Mutational analysis of a minibinder against a Chloroflexota response regulator

The target was a response regulator from Chloroflexota, or possibly one domain of it. Its binding site spanned helices, a strand and adjoining loops, mixing hydrophobic and acidic side chains.

Target sequence: MTTNPEHNGGAVILLVEDTAVQALRFKANLEENGCMVRWVENGRDGLQAAHESFYDLIILDIELPDINGFEVCRRLKADPAVAEIPVIMLTTRDRAEDALIGLNTGAVDYIPKDNFADLVLLETIKQMGLL

Starting sequence of the 69-residue minibinder: SSKGRSPKEERQVKEIELHQIRRYFPLMNDKQKAVFNEIMDKVNADPGITADELYDVRQEVGRLAAQGQ

Predicted structure:
């Protein structure tokens, strides 16, 4: 869902991911497809960044070193200033039970990190009208 | 299907697995799509299919998608 029709260029994305290899993988893929990506390495920095600037989308790993991603999502959705920013969970936890938790916490989607996560993520962002 | 989940939770988990399976379809070429449809015909013909079995189907579908990439 496009929330700012005056936004020119690709989506502005906050990526919350503690593993540099994974972060660079997803950041590079998104930027090659026209997105602008800010990467932060932990849940606290993700919460702070969400308040510092405008984002079309937050991509959030569950396994973060400080605050797990379910709790980060809950805090984002509890704060009216940022609650409307859609959250996609992107994580190695590939069981539907974990996906159900994420969706019930307010994430709009849950994407397991497998070999196709790059393609699935791009297709999801396109379906949301952000590409 | 009775791995500690309520019937409601089982239905919710099955729907999530079906959603995750279907999202591979746009990534597939025509030959892969034909195989995908054969797999889903078997899934749809199994009224007793469990969420754990759908998880296994998702792994198979992911491997199918990989063959065309």
């Amino acid at each position: 869902m496009t929330t700012n029709p005056e936004h020119n260029g690709g989506a502005v994305i906050l990526l919350v991911e503690d593993t540099a290899v994974q972060a660079l993988r997803f950041k590079a893929n998104l930027e090659e497809n026209g997105c602008m990506v800010r990467w932060v390495e932990n849940g606290r920095d993700g919460l702070q960044a969400a308040h510092e600037s405008f984002y079309d989308l937050i991509i959030l790993d569950i396994e973060l070193p400080d605050i797990n991603g379910f709790e980060v999502c809950r805090r984002l959705k509890a704060d009216p200033a940022v609650a409307e920013i859609p959250v996609i969970m992107l994580t190695t936890r590939d069981r539907a039970e974990d996906a159900l938790i994420g969706l019930n916490t307010g994430a709009v989607d849950y994407i397991p990190k497998d070999n196709f996560a790059d393609l699935v993520l791009l297709e999801t962002i396109k379906q949301m009208g952000l590409l | 299907s009775s791995k500690g989940r309520s019937p409601k939770e089982e239905r919710q988990v099955k729907e999530i697995e079906l959603h995750q399976i279907r999202r591979y379809f746009p990534l597939m070429n025509d030959k892969q799509k034909a195989v995908f449809n054969e797999i889903m015909d078997k899934v749809n013909a199994d009224p007793g299919i469990t969420a754990d079995e759908l998880y296994d189907v998702r792994q198979e579908v992911g491997r199918l998608a990989a063959q065309g990439q």

The binder met the target mainly through helices 1 and 3. Each variant was made from, and compared with, the best design so far, termed the baseline. All structures and outcomes were computed predictions, plausible but untested by experiment.

The first variant combined I16->L in helix 1 with Y55->K in helix 3. I16 lay against target A96, A99, L100 and L103, while Y55 contacted target R95 and hydrogen-bonded to D94. Predicted affinity decreased sharply. No reliable complex was obtained, and the effects of reshaping one side chain and removing the other's ring could not be separated.

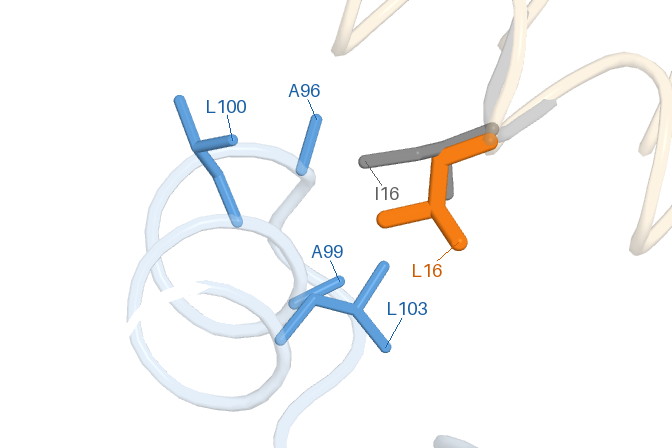
I16->L, with the old side chain in gray, the new in orange, and target A96, A99, L100 and L103 in blue. These views use one predicted model apiece and draw its polar contacts as dashes; some don't hold up in repeat predictions, and the text doesn't count them.

Q69->L changed the binder's C-terminal residue, which rested on target F116. The mutation was predicted to be tolerated, without benefit. Leucine kept the same contact, suggesting that extra hydrophobicity mattered little at the chain end.

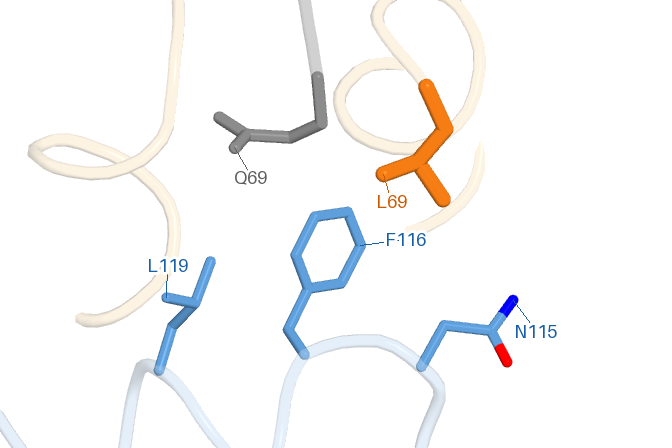
Q69->L beside target N115, F116 and L119.

In helix 1, V13->R replaced a valine that touched target A96. Predicted affinity was essentially unchanged. Arginine retained that contact and added a salt bridge to target E97, whose value may have been offset by the cost of desolvating the charges.

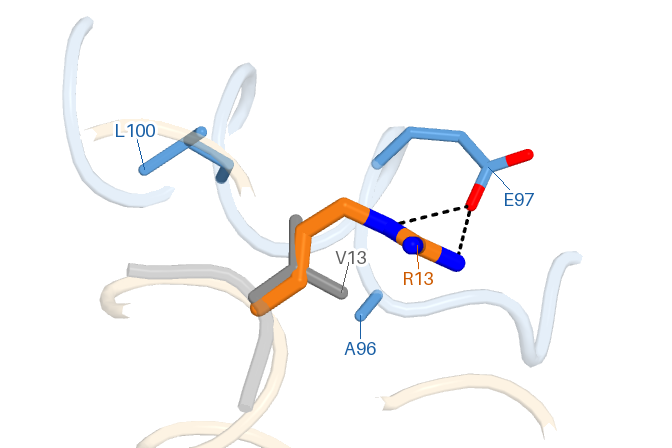
V13->R with target A96, E97 and L100.

Farther along that helix, L27->F altered a leucine in contact with target L119. Predicted affinity increased, and this variant became the baseline. Phenylalanine reached target F116 and V120 as well as L119, probably covering this hydrophobic patch more fully.

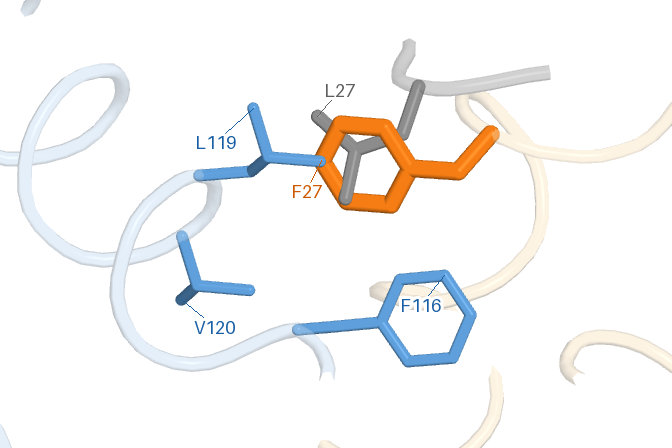
L27->F near target F116, L119 and V120.

V13->A and Y24->F were introduced together in helix 1, where V13 touched target A96 and Y24 lay on target F116 and hydrogen-bonded to D114. The pair was expected to hurt. Alanine only grazed A96, and phenylalanine kept the F116 contact without the hydrogen bond; either loss could have contributed.

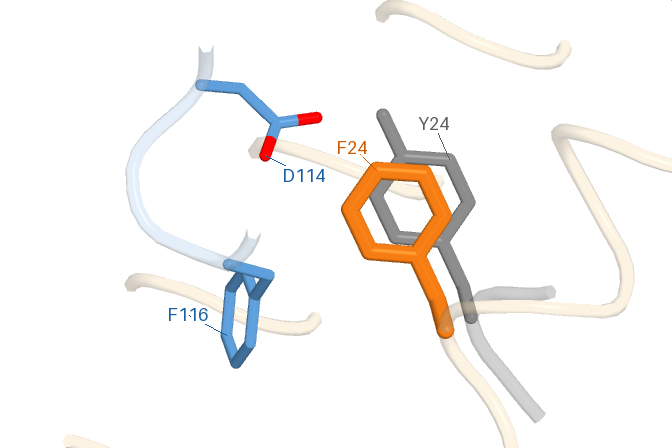
Y24->F with target D114 and F116.

F27->M exchanged the binder ring lying against target F116, L119 and V120 for a flexible chain. Predicted affinity decreased. Methionine touched the same residues, so the contacts alone did not explain this, although a rigid ring may pack more effectively.

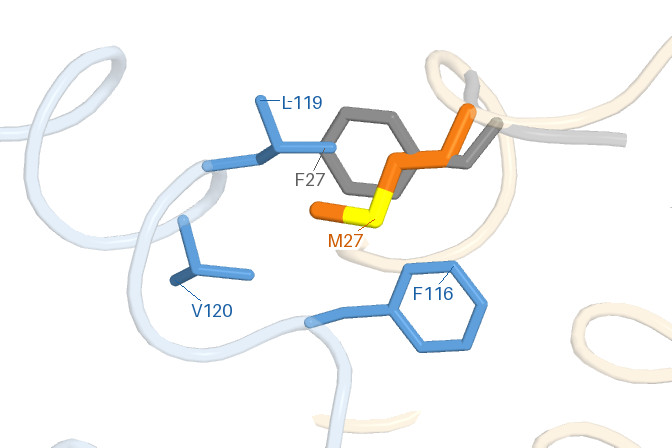
F27->M alongside target F116, L119 and V120.

V13->L enlarged the binder valine next to target A96. This was predicted to be advantageous and was carried forward. Leucine contacted target A96, E97 and L100, and likely buried nonpolar surface that valine, alanine and arginine had left uncovered.

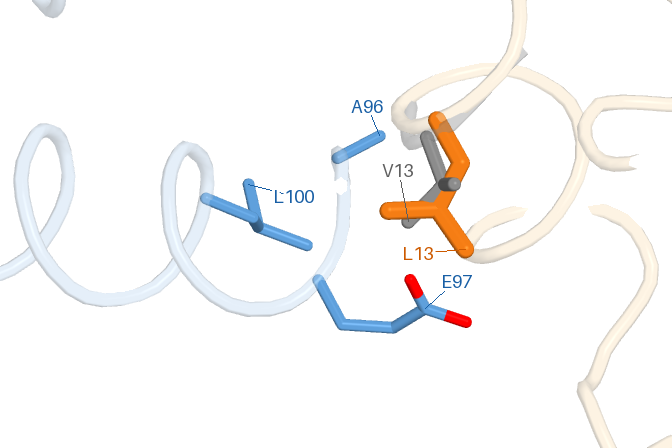
V13->L beside target A96, E97 and L100.

In helix 3, R58->I replaced an arginine hydrogen-bonded to the backbone of target D94. The mutation was predicted to be severely damaging. The binder could not be placed with confidence, perhaps because an isoleucine side chain cannot donate that bond.

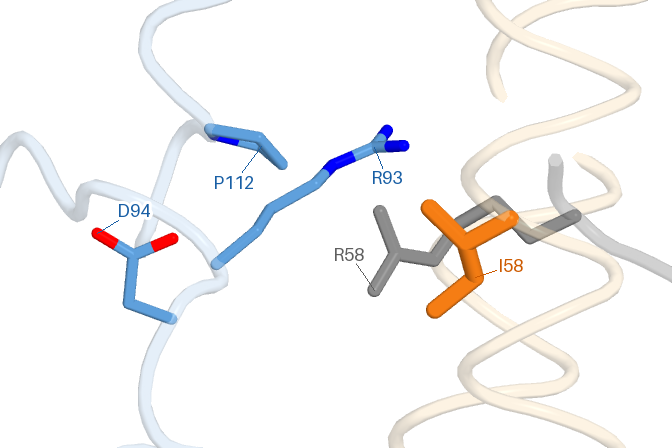
R58->I with target R93, D94 and P112.

E17->W put a bulky aromatic residue in helix 1, where glutamate had touched target A96. A large decrease in predicted affinity followed. No dependable binding geometry emerged, so crowding by the indole remained only a possible explanation.

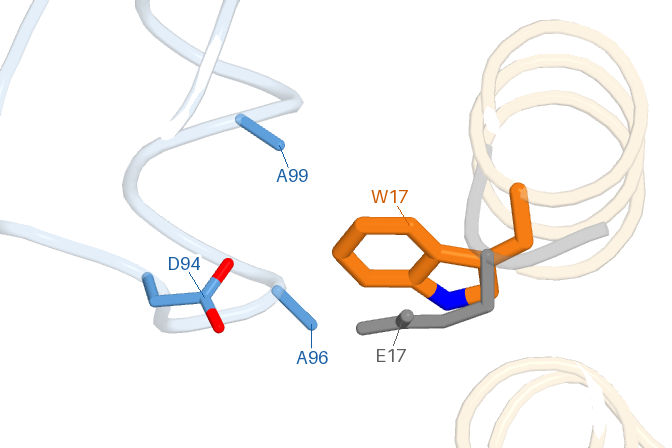
E17->W near target D94, A96 and A99.

Q12->I changed a helix 1 glutamine resting on target L100. It was expected to hurt binding. Isoleucine still touched L100, leaving the cause unclear, but a nonpolar neighbor evidently did not guarantee that a nonpolar replacement would suit.

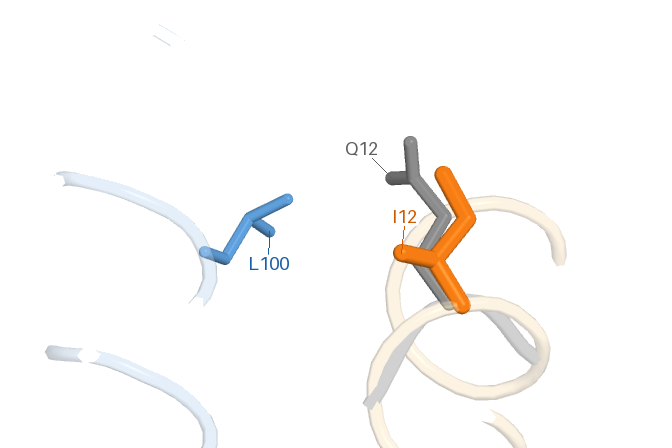
Q12->I next to target L100.

I16->W enlarged the binder residue seated among target A96, A99, L100 and L103. Predicted affinity decreased steeply. Tryptophan kept A99 and L103 but exchanged A96 and L100 for target Y110 and P112. It hydrogen-bonded to the Y110 backbone, while binder Q20 lost its own bond there, suggesting that the ring fitted the original pocket poorly and intruded on a neighbor.

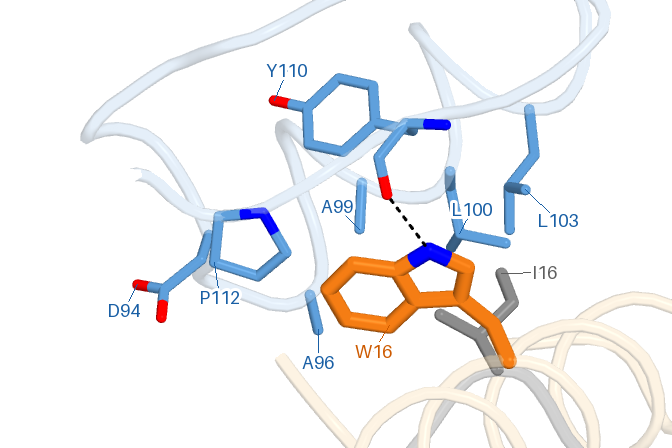
I16->W among target A96, A99, L100, L103, Y110 and P112.

R58->K substituted another basic residue for the binder arginine bonded to the target D94 backbone. The change was predicted to be tolerated, and the baseline stood. Lysine preserved the bond, although binder Q20 lost its bond to target Y110. Set beside the isoleucine result, this pointed to a need for a long, positively charged donor.

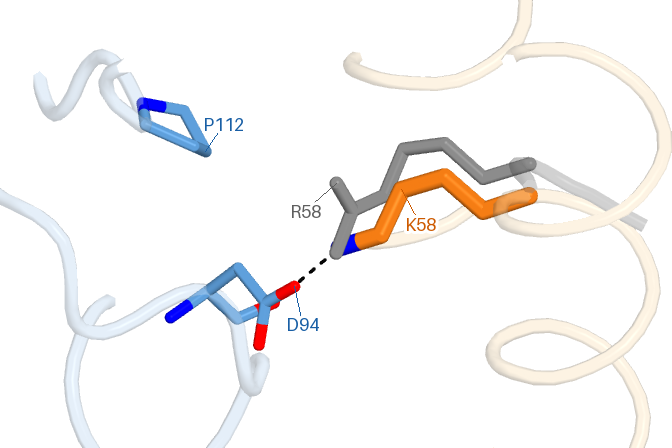
R58->K with target D94 and P112.

Y24->F was then made alone, at the binder tyrosine that contacted target F116 and hydrogen-bonded to D114. It was predicted to be highly damaging. No credible complex formed in the model, implicating the hydroxyl and probably its bond to D114. Why the earlier pairing with V13->A, on a different baseline, had cost less was unclear.

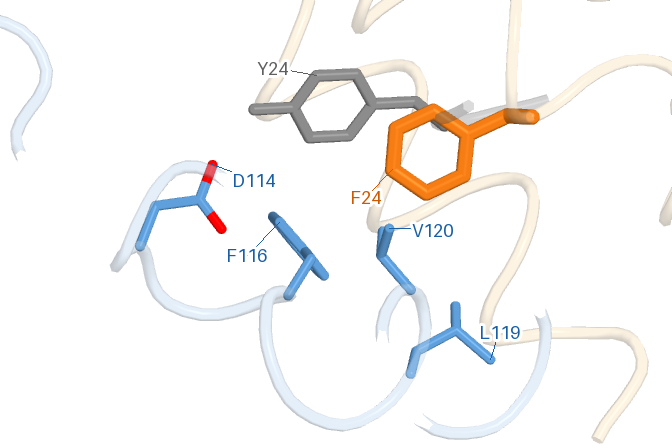
Y24->F near target D114, F116, L119 and V120.

I16->M was paired with Y55->K, altering the binder's contacts with target A96, A99, L100 and L103 and with D94 and R95, respectively. Together they were expected to hurt greatly. The binder's position was again uncertain. Y55->K was common to this variant and the first, which made it a suspect, but it was never tested alone.

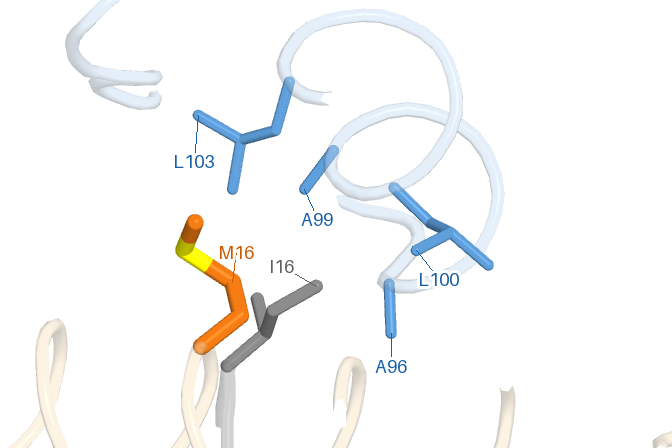
I16->M with target A96, A99, L100 and L103.

G62->I added a side chain in helix 3, where glycine had scarcely reached target F116. Predicted affinity increased, and the mutation entered the baseline. Isoleucine made only marginal contact with target D114 and F116, so the gain may partly have reflected a helix steadied by replacing flexible glycine.

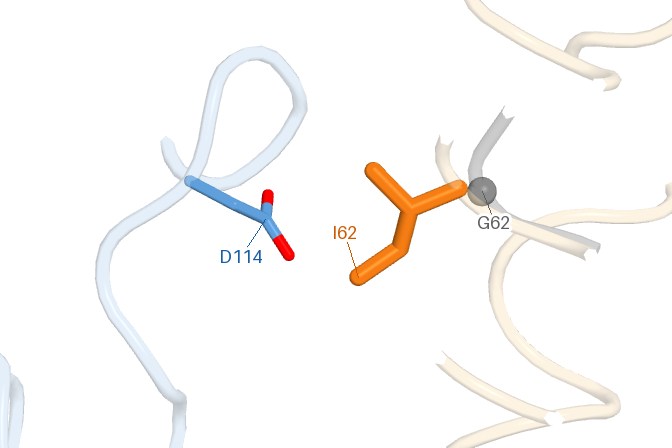
G62->I beside target D114.

I62->M lengthened this binder side chain at the fringe of target D114 and F116. Predicted affinity held about level, and isoleucine was retained. Methionine packed against both residues, but binder Y24 lost its packing against D114, possibly cancelling the gain.

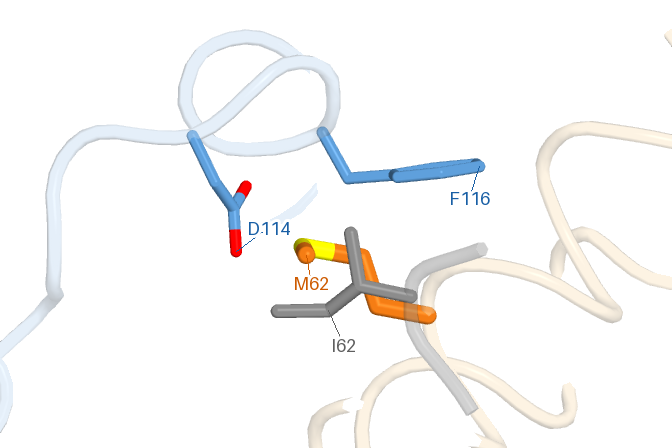
I62->M with target D114 and F116.

H19->Y in helix 1 was combined with A65->L in helix 3. H19 had brushed target D109, and A65 had rested on target F116. The pair was expected to help, and both were kept. Tyrosine packed against D109 and hydrogen-bonded to it, while leucine stayed on F116. Binder R23 also regained a bond to the target Y110 backbone, and binder F27 lost contact with F116. Better polar pairing, greater nonpolar burial or both could have been responsible.

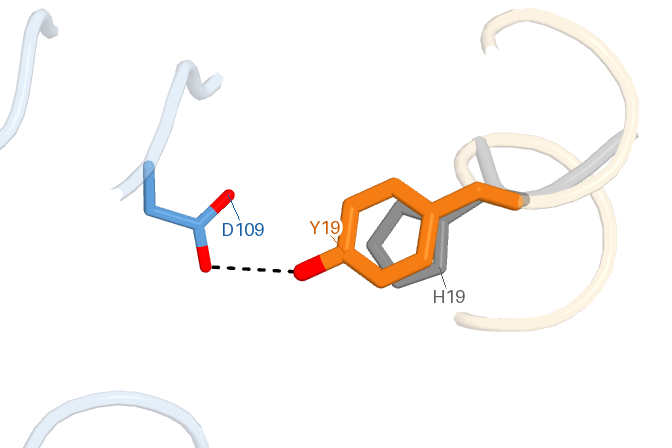
H19->Y next to target D109.

In the binder's N-terminal loop, R5->F replaced an arginine that formed a salt bridge with target E97. This was predicted to be neutral and was not adopted. Phenylalanine lay against E97 instead, implying that the bridge was dispensable or that packing compensated for it.

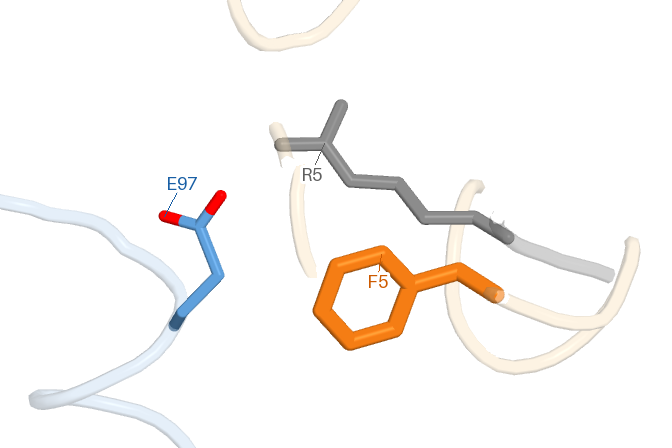
R5->F beside target E97.

I62->K introduced a charge at the binder isoleucine, which by now packed against target D114 and F116. Predicted affinity stayed much the same, so the baseline was kept. Lysine formed a salt bridge with D114, but both it and binder A66 lost contact with F116, apparently an even trade.

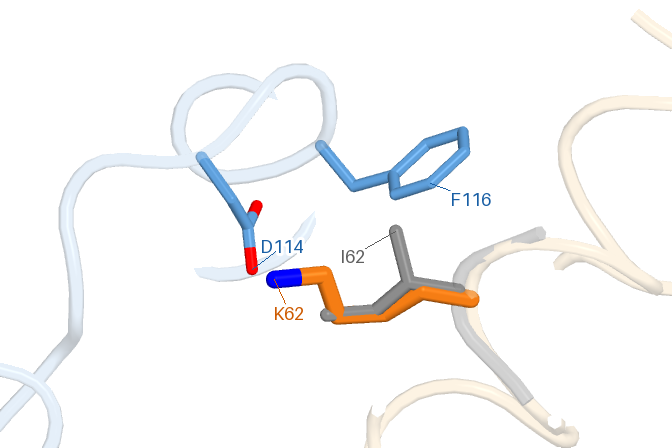
I62->K with target D114 and F116.

The best design carried V13->L, H19->Y, L27->F, G62->I and A65->L. Its interface was modelled with confidence, and its predicted affinity was far greater than that of the start.

Final sequence: SSKGRSPKEERQLKEIELYQIRRYFPFMNDKQKAVFNEIMDKVNADPGITADELYDVRQEVIRLLAQGQ

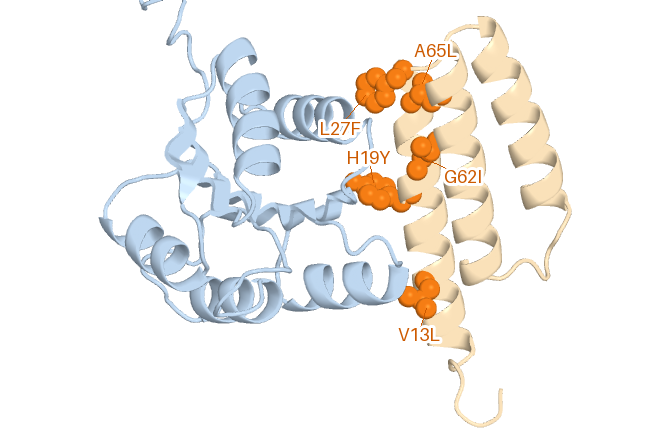
The whole final complex, with the target in pale blue, the binder in pale orange and the side chains that differ from the start as orange spheres.

Overall, the predictions favored well-fitted hydrophobic residues flanked by hydrogen-bond donors. Against the target helix spanning A96 to L103, they preferred leucine at binder position 13 and isoleucine at 16; against target L119 and V120, they preferred phenylalanine at 27. The best-supported polar requirements were tyrosine at binder position 24, facing target D114, and arginine or lysine at 58, facing the target D94 backbone. Binder Q20 and R23 bonded to the target strand but were never varied, while Y19, Y55 and L65 were supported only by paired mutations. Binder position 62 favored a substantial side chain over glycine, with isoleucine, methionine and lysine faring alike, and positions 5 and 69 tolerated the substitutions tried. The predictions argued against tryptophan at 16 or 17, isoleucine at 12, methionine at 27 and removal of the donors at 24 or 58, and they showed no net benefit from the salt bridges added at 13 or 62.